Target: DUF1161 domain-containing protein from Solimonas (residues written without a prefix): MRHILLGTVLATMATPALPAKACEELGAEISAKIEAKGIRGYSLRLVPAAQVGDQTVVGSCESGAMKLVYRRQ

Starting antibody Fv (heavy chain H: and light chain L:, each numbered sequentially): VH: EVQLVQSGAEVKKPGESLKISCKGSGYTFTSYAIGWVRQMPGKGLEWMGIIYLDDSGTRYSPSFQGQVTISADKSISTAYLQWSSLKASDTAMYYCARQNVKDAQFAFDIWGQGTMVTVSS VL: DIQMTQSPSTLSASVGDRVTITCRASQSVLGVRAWYQQRPGKAPKLLIYKFSTLASGVPSRFSGSGSGTEFTLTISSLQPDDFATYYCQHYNFYNKRWTFGQGTKVEIK

The two are predicted to dock like this:
């Protein structure tokens, strides 16, 4: 009955949901809102929440696991 | 009807200057951007750059930065692509296209008919 | 900078065939994707934006899919008007640049 050790490892190693499409759609909406304000000297990146550091967060996707970060250029 | 109408075909010699035009109609011109796309004979599409008509800001592909100038005259709803000194390698079809931010598209939803530029001795 | 590589470069197909064109990005970079159709002697036409959203007036036989570095255009039942060259496009949110794939020519068999 302890295939759960293997199953537990598999469950904890479960692949993230298909995040790129949902995060990219959010990024497009955020970019559209920023540019509607006439702001275009910026970039967006997608980073894991643990790697945000002092970067400015403008969106969150994948249940908070991924953050959209904004940088002036 | 929303449309972009480009200036007619050009036959030029190396070293000559050229300014081609793209006139928008049927929409609020300053609410969108105009991008320029090159297509060399028998080749694919290459994004050259864009002008944002609300503030006249420009952005260029690295391959075209310093090679062309993109500009606009908002009073006549017209964008321009300009060379100061044409080369034979500038022989191509040039399209203008409207960039649509609405619904977060970031795509070119309306295209001009193209302007053929031929540069030869 | 992102390179977009389409496959195949050319395909031959018959009316009624299901056609799939693949576009692969050289890196995973946050952005949106689009597809364009160019008939011979004509300007390009937007087919699909934001991966799978059909542009206005585009028939439902066209569909887009994919994630990560790979996305596809599918024509479920090829029609005579669909013999054209198809281009994928990526818009990069980091540098605000558009990149086209090299194109896929769909020819009559």
């Amino acid at each position: 009955m302890r295939h759960i050790l293997l199953g537990t490892v598999l469950a904890t190693m479960a692949t993230p949901a298909l995040p790129a499409k949902a995060c990219e759609e959010l990024g497009a909406e955020i970019s559209a809102k920023i540019e509607a304000k006439g702001i275009r000297g910026y970039s967006l990146r997608l980073v894991p929440a643990a790697q945000v550091g002092d970067q400015t967060v403008v969106g969150s996707c994948e249940s908070g696991a991924m953050k959209l970060v904004y940088r002036r250029q | 009807e929303v449309q972009l109408v480009q200036s007619g075909a050009e036959v030029k010699k190396p070293g000559e200057s050229l300014k081609i035009s793209c006139k928008g109609s049927g929409y609020t011109f300053t609410s969108y951007a105009i991008g320029w796309v090159r297509q060399m004979p028998g080749k694919g599409l290459e994004w050259m750059g864009i002008i944002y008509l609300d503030d006249s800001g420009t952005r260029y592909s690295p391959s075209f930065q310093g090679q062309v100038t993109i500009s606009a005259d908002k009073s006549i709803s017209t964008a321009y692509l300009q060379w100061s000194s044409l080369k034979a390698s500038d022989t191509a079809m040039y399209y203008c296209a409207r960039q649509n931010v609405k619904d977060a598209q970031f795509a070119f939803d309306i295209w001009g008919q193209g302007t053929m530029v031929t540069v030869s001795s | 900078d992102i390179q977009m590589t389409q496959s195949p470069s050319t395909l031959s197909a018959s009316v009624g065939d299901r056609v799939t064109i693949t576009c692969r990005a050289s890196q995973s970079v946050l952005g949106v994707r689009a597809w364009y159709q160019q008939r011979p002697g004509k300007a390009p036409k937007l087919l699909i934006y934001k991966f799978s959203t059909l542009a206005s007036g585009v028939p439902s036989r066209f569909s887009g899919s994919g994630s990560g570095t790979e996305f596809t255009l599918t024509i479920s039942s090829l029609q005579p008007d669909d013999f054209a060259t198809y281009y994928c496009q990526h818009y990069n949110f980091y540098n605000k640049r558009w990149t086209f794939g090299q194109g896929t020519k769909v020819e009559i068999k």

All structures and binding effects here are inferred by computation, not measured.

## Trial 1

In the model, does L:Leu30Ser tighten or loosen the complex?

Result: It loosens the modelled complex. This CDR-L1 leucine rests against Glu24, Leu46 and Leu68. Serine hydrogen-bonds to the Leu46 backbone instead, which probably cannot repay the lost hydrophobic packing.

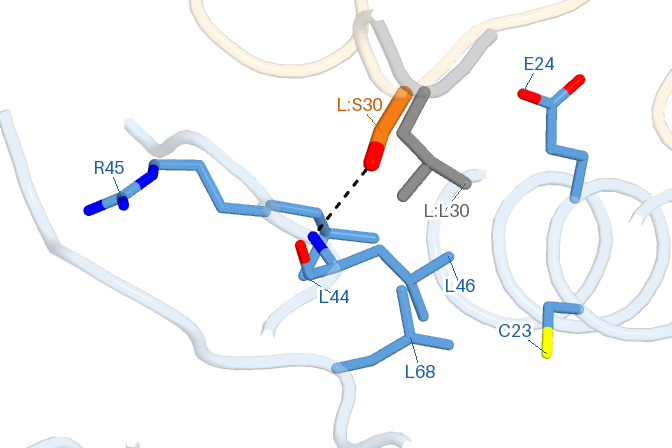
L:Leu30Ser near Glu24, Leu46 and Leu68, with the old side chain gray, the new one orange and target residues blue. Dashes in these pictures mark polar contacts in a single prediction; a bond that most other predictions lack is treated as absent in the text.

## Trial 2

Is H:Tyr52Trp a predicted gain, loss or neutral change for binding?

Result: Neutral, so tyrosine stays. Both rings lie against the target's loop residue Arg40, suggesting that either aromatic face suits this CDR-H2 position. A new hydrogen bond from L:Tyr91 to Glu35 brings no clear benefit.

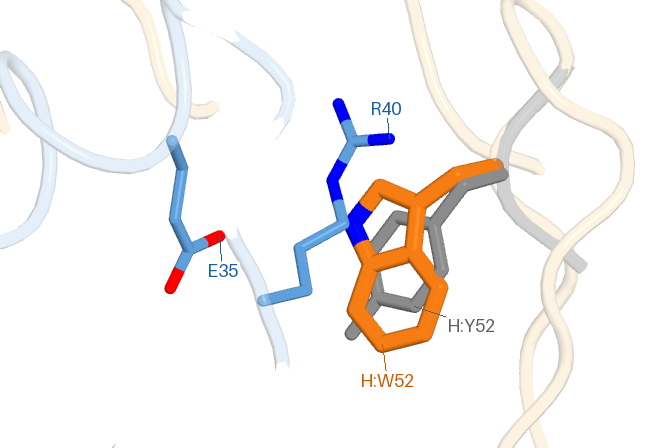
H:Tyr52Trp near Glu35 and Arg40.

## Trial 3

A colleague expects H:Tyr52Leu + L:Phe93Tyr to bind more poorly than the best design so far. Does the model agree?

Result: Yes, predicted binding is far poorer, and no reliable pose emerges. Leucine removes the ring beside Arg40. Tyrosine adds a hydroxyl in CDR-L3, where phenylalanine meets the helix at Gly27 and Ala28. Either mutation could be responsible.

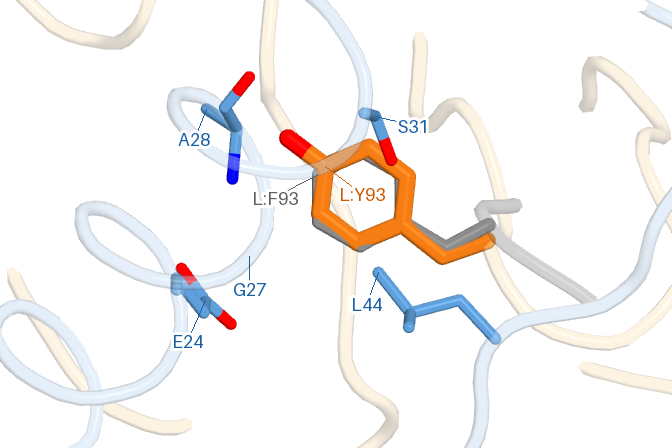
L:Phe93Tyr near Gly27, Ala28 and Leu44.

## Trial 4

How does H:Phe106Val + L:Leu30Glu affect the computed favourability of binding?

Result: It falls sharply, leaving the pose uncertain. The CDR-H3 phenylalanine covers Ala28, Ser31 and Ala32, which valine may be too small to do. Glutamate brings negative charge toward Glu24 and the target's leucines. Their effects cannot be separated.

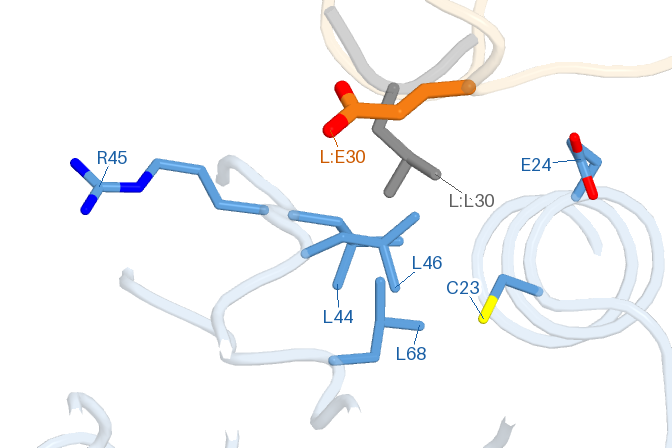
L:Leu30Glu near Glu24, Leu46 and Leu68.

## Trial 5

Is H:Tyr52Asp + L:Gly31Leu predicted to strengthen or weaken the complex?

Result: It weakens the modelled complex, and the pose is unreliable. Aspartate could pair with Arg40 but sacrifices the ring, while leucine adds bulk where the CDR-L1 glycine only grazes Glu24. Either might be costly.

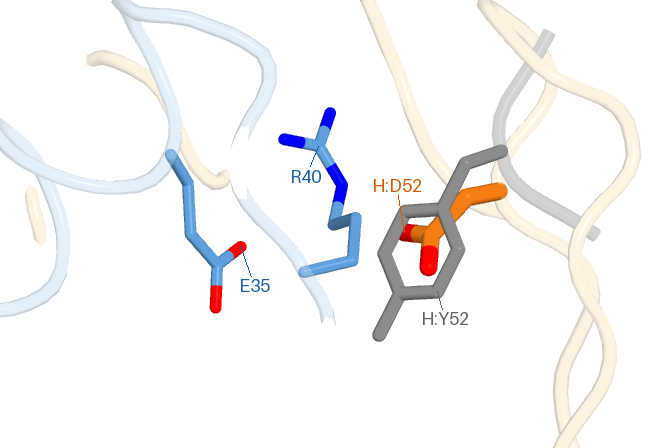
H:Tyr52Asp near Glu35 and Arg40.

## Trial 6

Does L:Tyr94Arg tighten or loosen the modelled complex?

Result: Neither appreciably, and tyrosine stays. It lies along strand residues Ser43 and Arg45, hydrogen-bonding to the latter. Arginine finds no lasting partner, and the backbone bond from L:Phe93 to Leu44 disappears. The contacts do not explain why this costs so little.

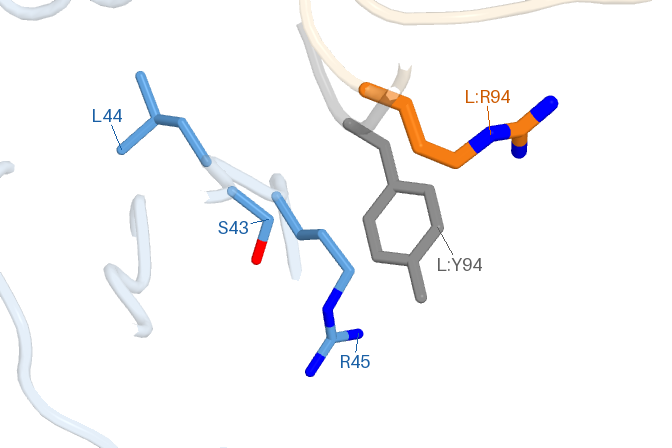
L:Tyr94Arg near Ser43, Leu44 and Arg45.

## Trial 7

For predicted binding, is L:Phe93His a gain, a loss or neutral?

Result: A gain, and it is carried forward. Histidine keeps the Gly27 contact and the backbone bond to Leu44, while its packing moves from Ala28 to Leu44. L:Leu30 also reaches Leu44, and L:Val32 meets Ala28. The smaller, polar ring may fit better between helix and strand.

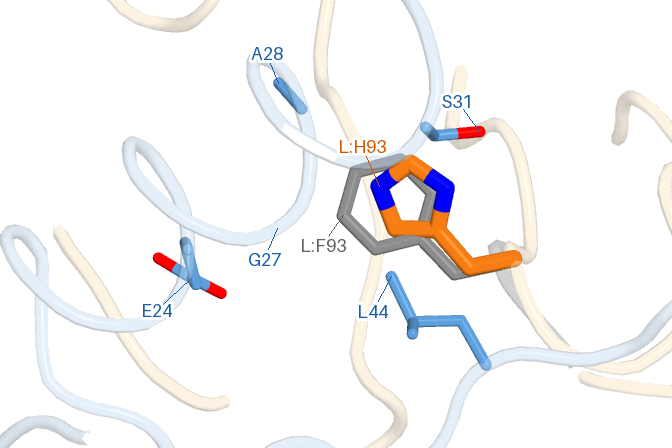
L:Phe93His near Gly27, Ala28 and Leu44.

## Trial 8

Is it true that H:Asp55Ser is predicted to bind more poorly than the best design so far?

Result: No, predicted binding is comparable, and aspartate stays. Serine gives up a salt bridge to Arg40, but neighbouring H:Asp54 may suffice. New light-chain contacts with Leu18 and Glu24 could also compensate.

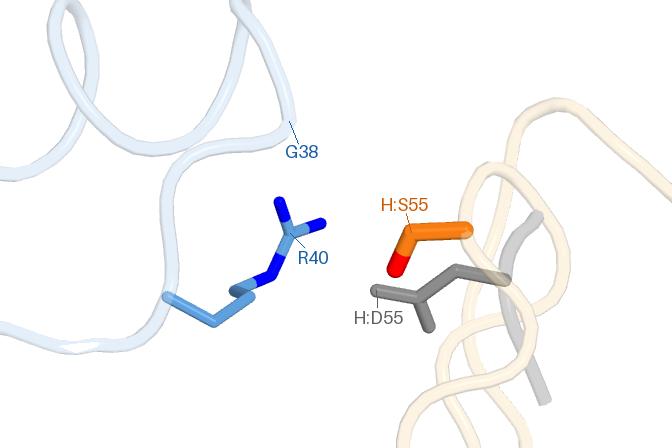
H:Asp55Ser near Gly38 and Arg40.

## Trial 9

What does L:Phe51Tyr do to the computed favourability of binding?

Result: It goes down. The CDR-L2 ring shifts from Glu24 and Glu25 to Lys21 and Glu24, and L:Leu30 loses Arg45, although L:His93 gains a hydrogen bond to Ser31. The added hydroxyl finds no target partner and may displace the ring.

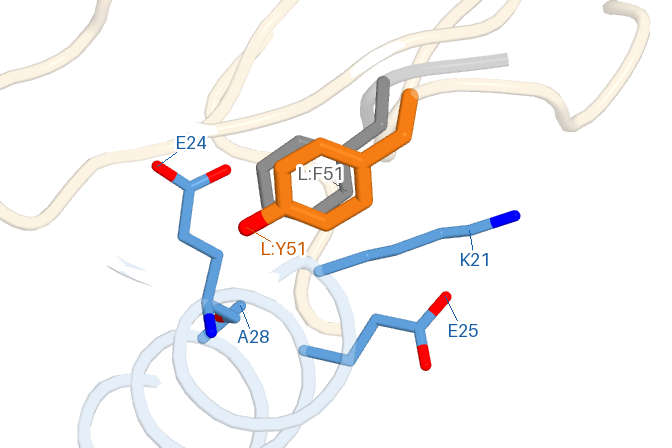
L:Phe51Tyr near Lys21, Glu24 and Glu25.

## Trial 10

In the model, does L:Ser28Arg + L:Gly31Leu strengthen or weaken the complex?

Result: It weakens the modelled complex. Unlike serine, arginine engages the target, forming salt bridges with Glu24 and Glu62 and touching Leu46. Leucine, like glycine, only brushes Glu24. However, L:Arg33 loses its Glu24 salt bridge, so the arginines may compete. Leucine could also be at fault, since both pairs containing it fare worse.

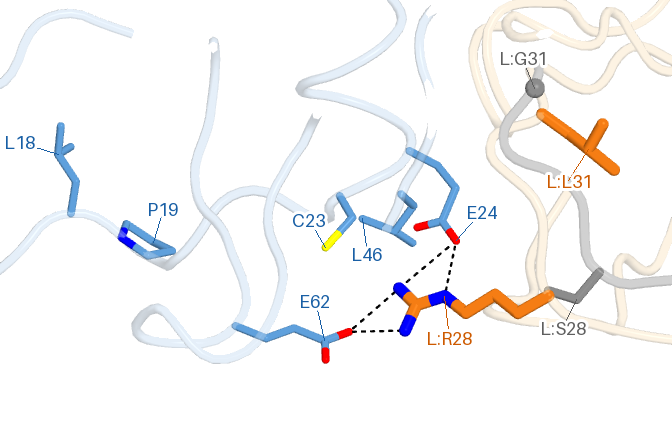
L:Ser28Arg + L:Gly31Leu near Glu24, Leu46 and Glu62.

## Trial 11

Is L:Leu30Arg expected to tighten or loosen the complex?

Result: It greatly loosens the modelled complex, with no dependable pose. Leucine now nestles against Glu24, Leu44, Arg45 and Leu46. As with serine, the likely problem is a polar side chain on a largely hydrophobic patch.

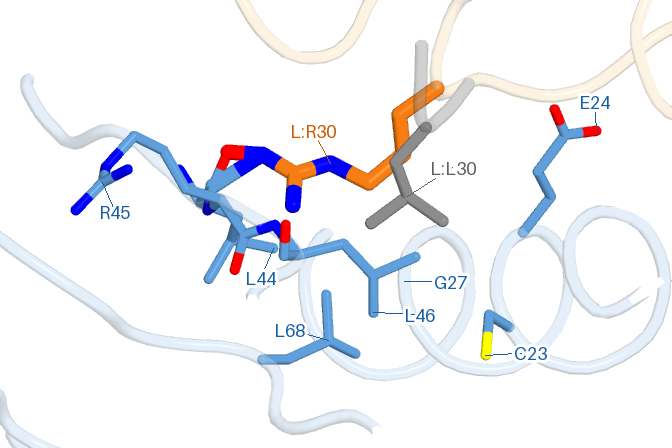
L:Leu30Arg near Glu24, Leu44, Arg45 and Leu46.

## Trial 12

How would you label L:Ser28Glu for predicted binding: gain, loss or neutral?

Result: Neutral, so serine stays. Neither side chain holds on to the target, which probably explains the tolerance. A hydrogen bond from L:His93 to Ser31 appears without clear benefit.

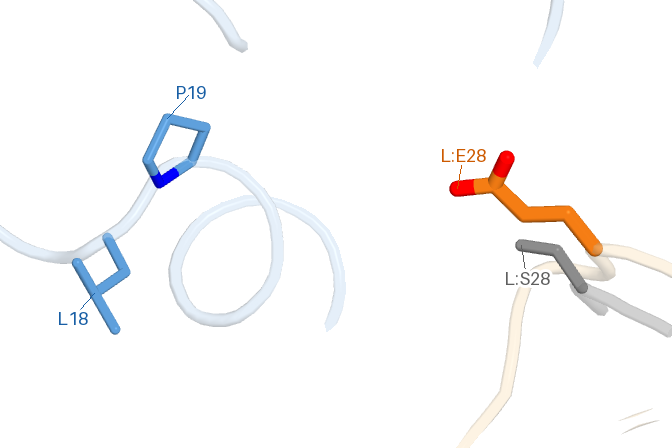
L:Ser28Glu near Leu18 and Pro19.

## Trial 13

A colleague thinks H:Phe106Leu + L:Leu30Ser binds more poorly than the best design so far. Do the predictions agree?

Result: Yes, predicted binding is much weaker and the pose uncertain. The pair removes the ring over Ala28, Ser31 and Ala32 and the leucine against Leu44 and Leu46. Serine was already unfavourable alone, so the share due to H:Phe106Leu is unknown.

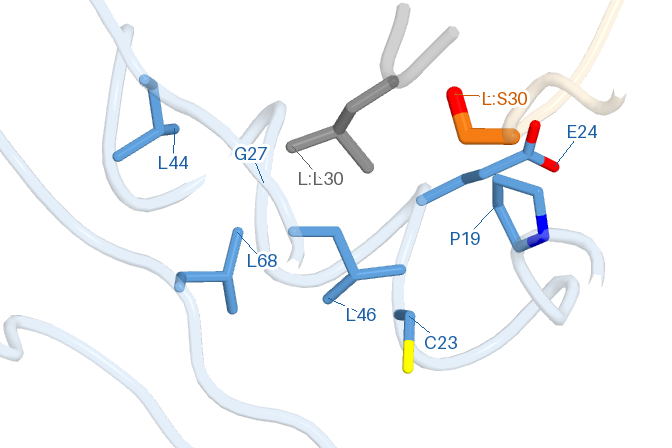
L:Leu30Ser near Glu24, Leu44 and Leu46, with the variant laid onto the earlier design's pose.

## Trial 14

How does L:His93Val affect the computed favourability of binding?

Result: It drops. Valine still touches Leu44 but loses the backbone bond to it and the Gly27 contact. L:Leu30 slips off Leu44 and Arg45, and L:Lys96 loses its Glu35 salt bridge. A short, branched side chain seems to span helix and strand poorly.

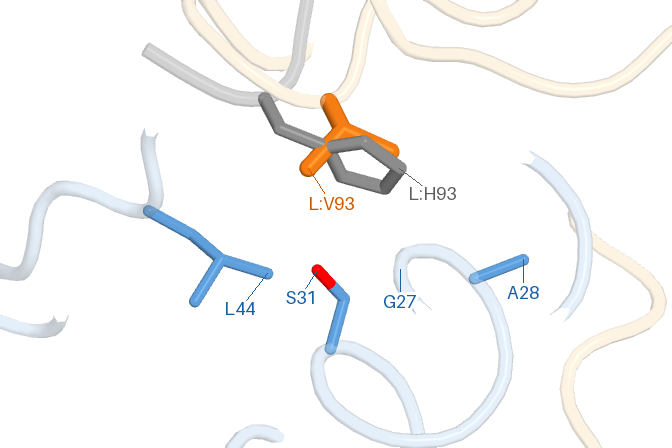
L:His93Val near Gly27 and Leu44.

## Trial 15

Is L:Tyr94Asp + L:Lys96Arg predicted to strengthen or weaken the complex?

Result: It strengthens the modelled complex, and both mutations are kept. Aspartate retains the Arg45 contact and hydrogen-bonds to Ser43. Arginine gives up lysine's Glu35 salt bridge but still lies against Tyr42, adds packing with Arg40, and hydrogen-bonds to both their backbones and to Gln73. This wider CDR-L3 network may explain the gain, though neither mutation is tested alone.

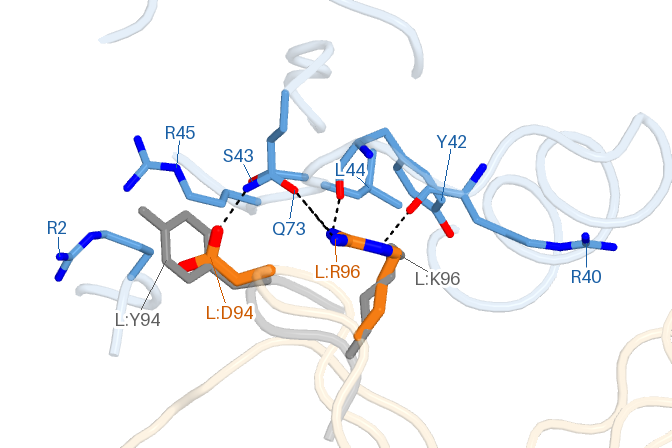
L:Tyr94Asp + L:Lys96Arg near Arg40, Tyr42, Ser43, Arg45 and Gln73.

## Trial 16

In the model, does H:Gln99Asp + L:Ser52Asn tighten or loosen the complex?

Result: It loosens the modelled complex considerably. Position H:99 makes no lasting target contact before or after, while asparagine newly touches Lys21. H:Ala104 and H:Phe106 lose Ala32, and L:Phe51 loses Ala28. Aspartate may disturb CDR-H3 indirectly, but the pair leaves this open.

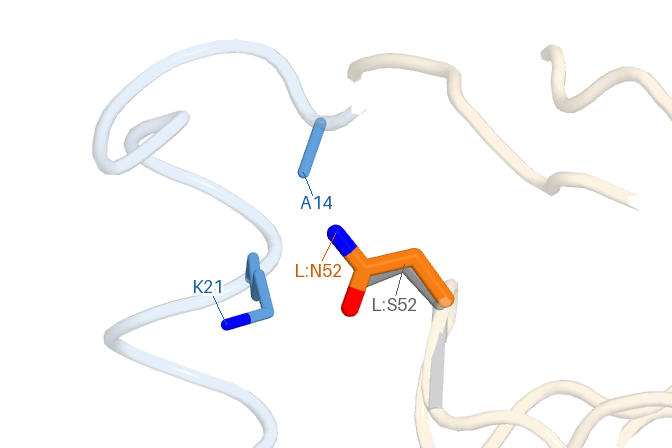
L:Ser52Asn near Ala14 and Lys21, with the old binder laid onto the new pose.

## Trial 17

Does L:Val32Leu + L:Asp94Pro count as a predicted gain, loss or neutral change?

Result: A large loss. Leucine touches Ala28 as valine does. Proline keeps Arg45 but loses the Ser43 hydrogen bond, and H:Asp55 parts from Arg40. Those bonds have seemed dispensable, so proline's rigid backbone or leucine's extra bulk may matter more.

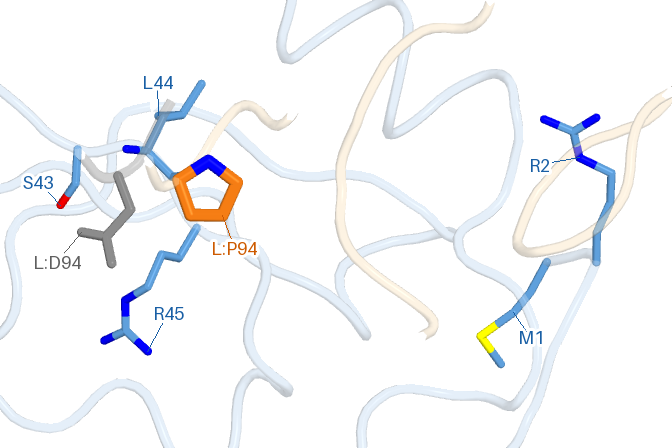
L:Asp94Pro near Ser43, Leu44 and Arg45.

## Trial 18

Is it true that H:Val101Tyr + L:Ser52Asn is predicted to bind more poorly than the best design so far?

Result: No, predicted binding is stronger, and both mutations are kept. Where the CDR-H3 valine only skims the target, tyrosine lies against Glu35 and Arg40 and hydrogen-bonds to Arg40. Asparagine, unlike serine, touches and hydrogen-bonds to Lys21. The pose shifts, bringing CDR-L1 against Pro16 and Leu18, while H:Arg59 loses its bond to the Arg40 backbone. Tyrosine plausibly fills a gap, but neither mutation is isolated, and asparagine also features in the unfavourable pair of trial 16.

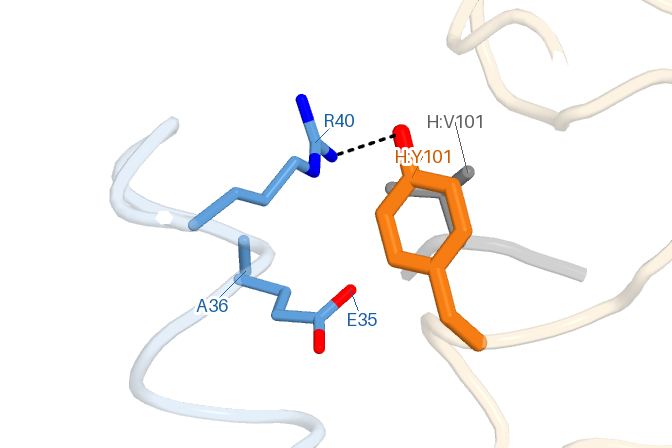
H:Val101Tyr near Glu35, Ala36 and Arg40, with the old binder laid onto the new pose.

## What the target wants

The best design overall carries H:Val101Tyr + L:Ser52Asn + L:Phe93His + L:Tyr94Asp + L:Lys96Arg. It has a confidently modelled interface and is predicted to bind far better than the start.

Final sequence: VH: EVQLVQSGAEVKKPGESLKISCKGSGYTFTSYAIGWVRQMPGKGLEWMGIIYLDDSGTRYSPSFQGQVTISADKSISTAYLQWSSLKASDTAMYYCARQNYKDAQFAFDIWGQGTMVTVSS VL: DIQMTQSPSTLSASVGDRVTITCRASQSVLGVRAWYQQRPGKAPKLLIYKFNTLASGVPSRFSGSGSGTEFTLTISSLQPDDFATYYCQHYNHDNRRWTFGQGTKVEIK

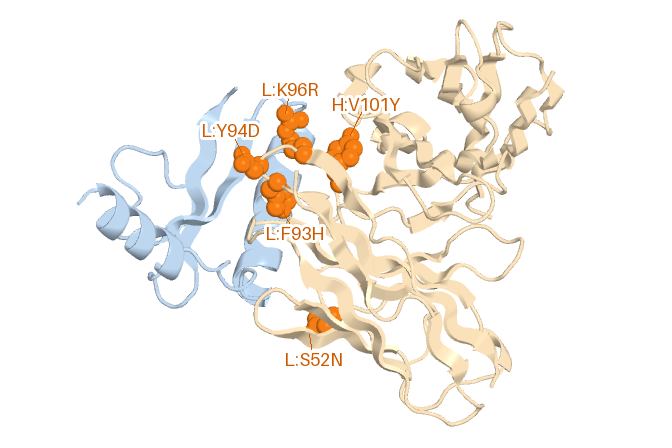
The final complex, with the target pale blue, the binder pale orange and side chains that differ from the start as orange spheres.

The predictions favour hydrophobic leucine at L:30 against Leu44, Leu46 and Leu68, and histidine at L:93 between Gly27 and Leu44. Along the helix, they support keeping phenylalanine at L:51 and H:106, though the latter is only changed in pairs, and L:Arg33 opposite Glu24. Around Arg40, the favoured designs have an aromatic ring at H:52 and acidic H:Asp54, while H:Asp55 appears replaceable. Two pairs add predicted strength through packing and hydrogen bonds: L:Asp94 with L:Arg96 along the strand, and H:Tyr101 with L:Asn52 at Arg40 and Lys21 respectively.

The predictions argue against polar or charged residues at L:30, valine at L:93 and tyrosine at L:51. Non-aromatic residues at H:52, leucine at L:31 or L:32, arginine at L:28, tyrosine at L:93, proline at L:94 and aspartate at H:99 appear only in unfavourable pairs, so each is suspect without being individually shown to harm predicted binding.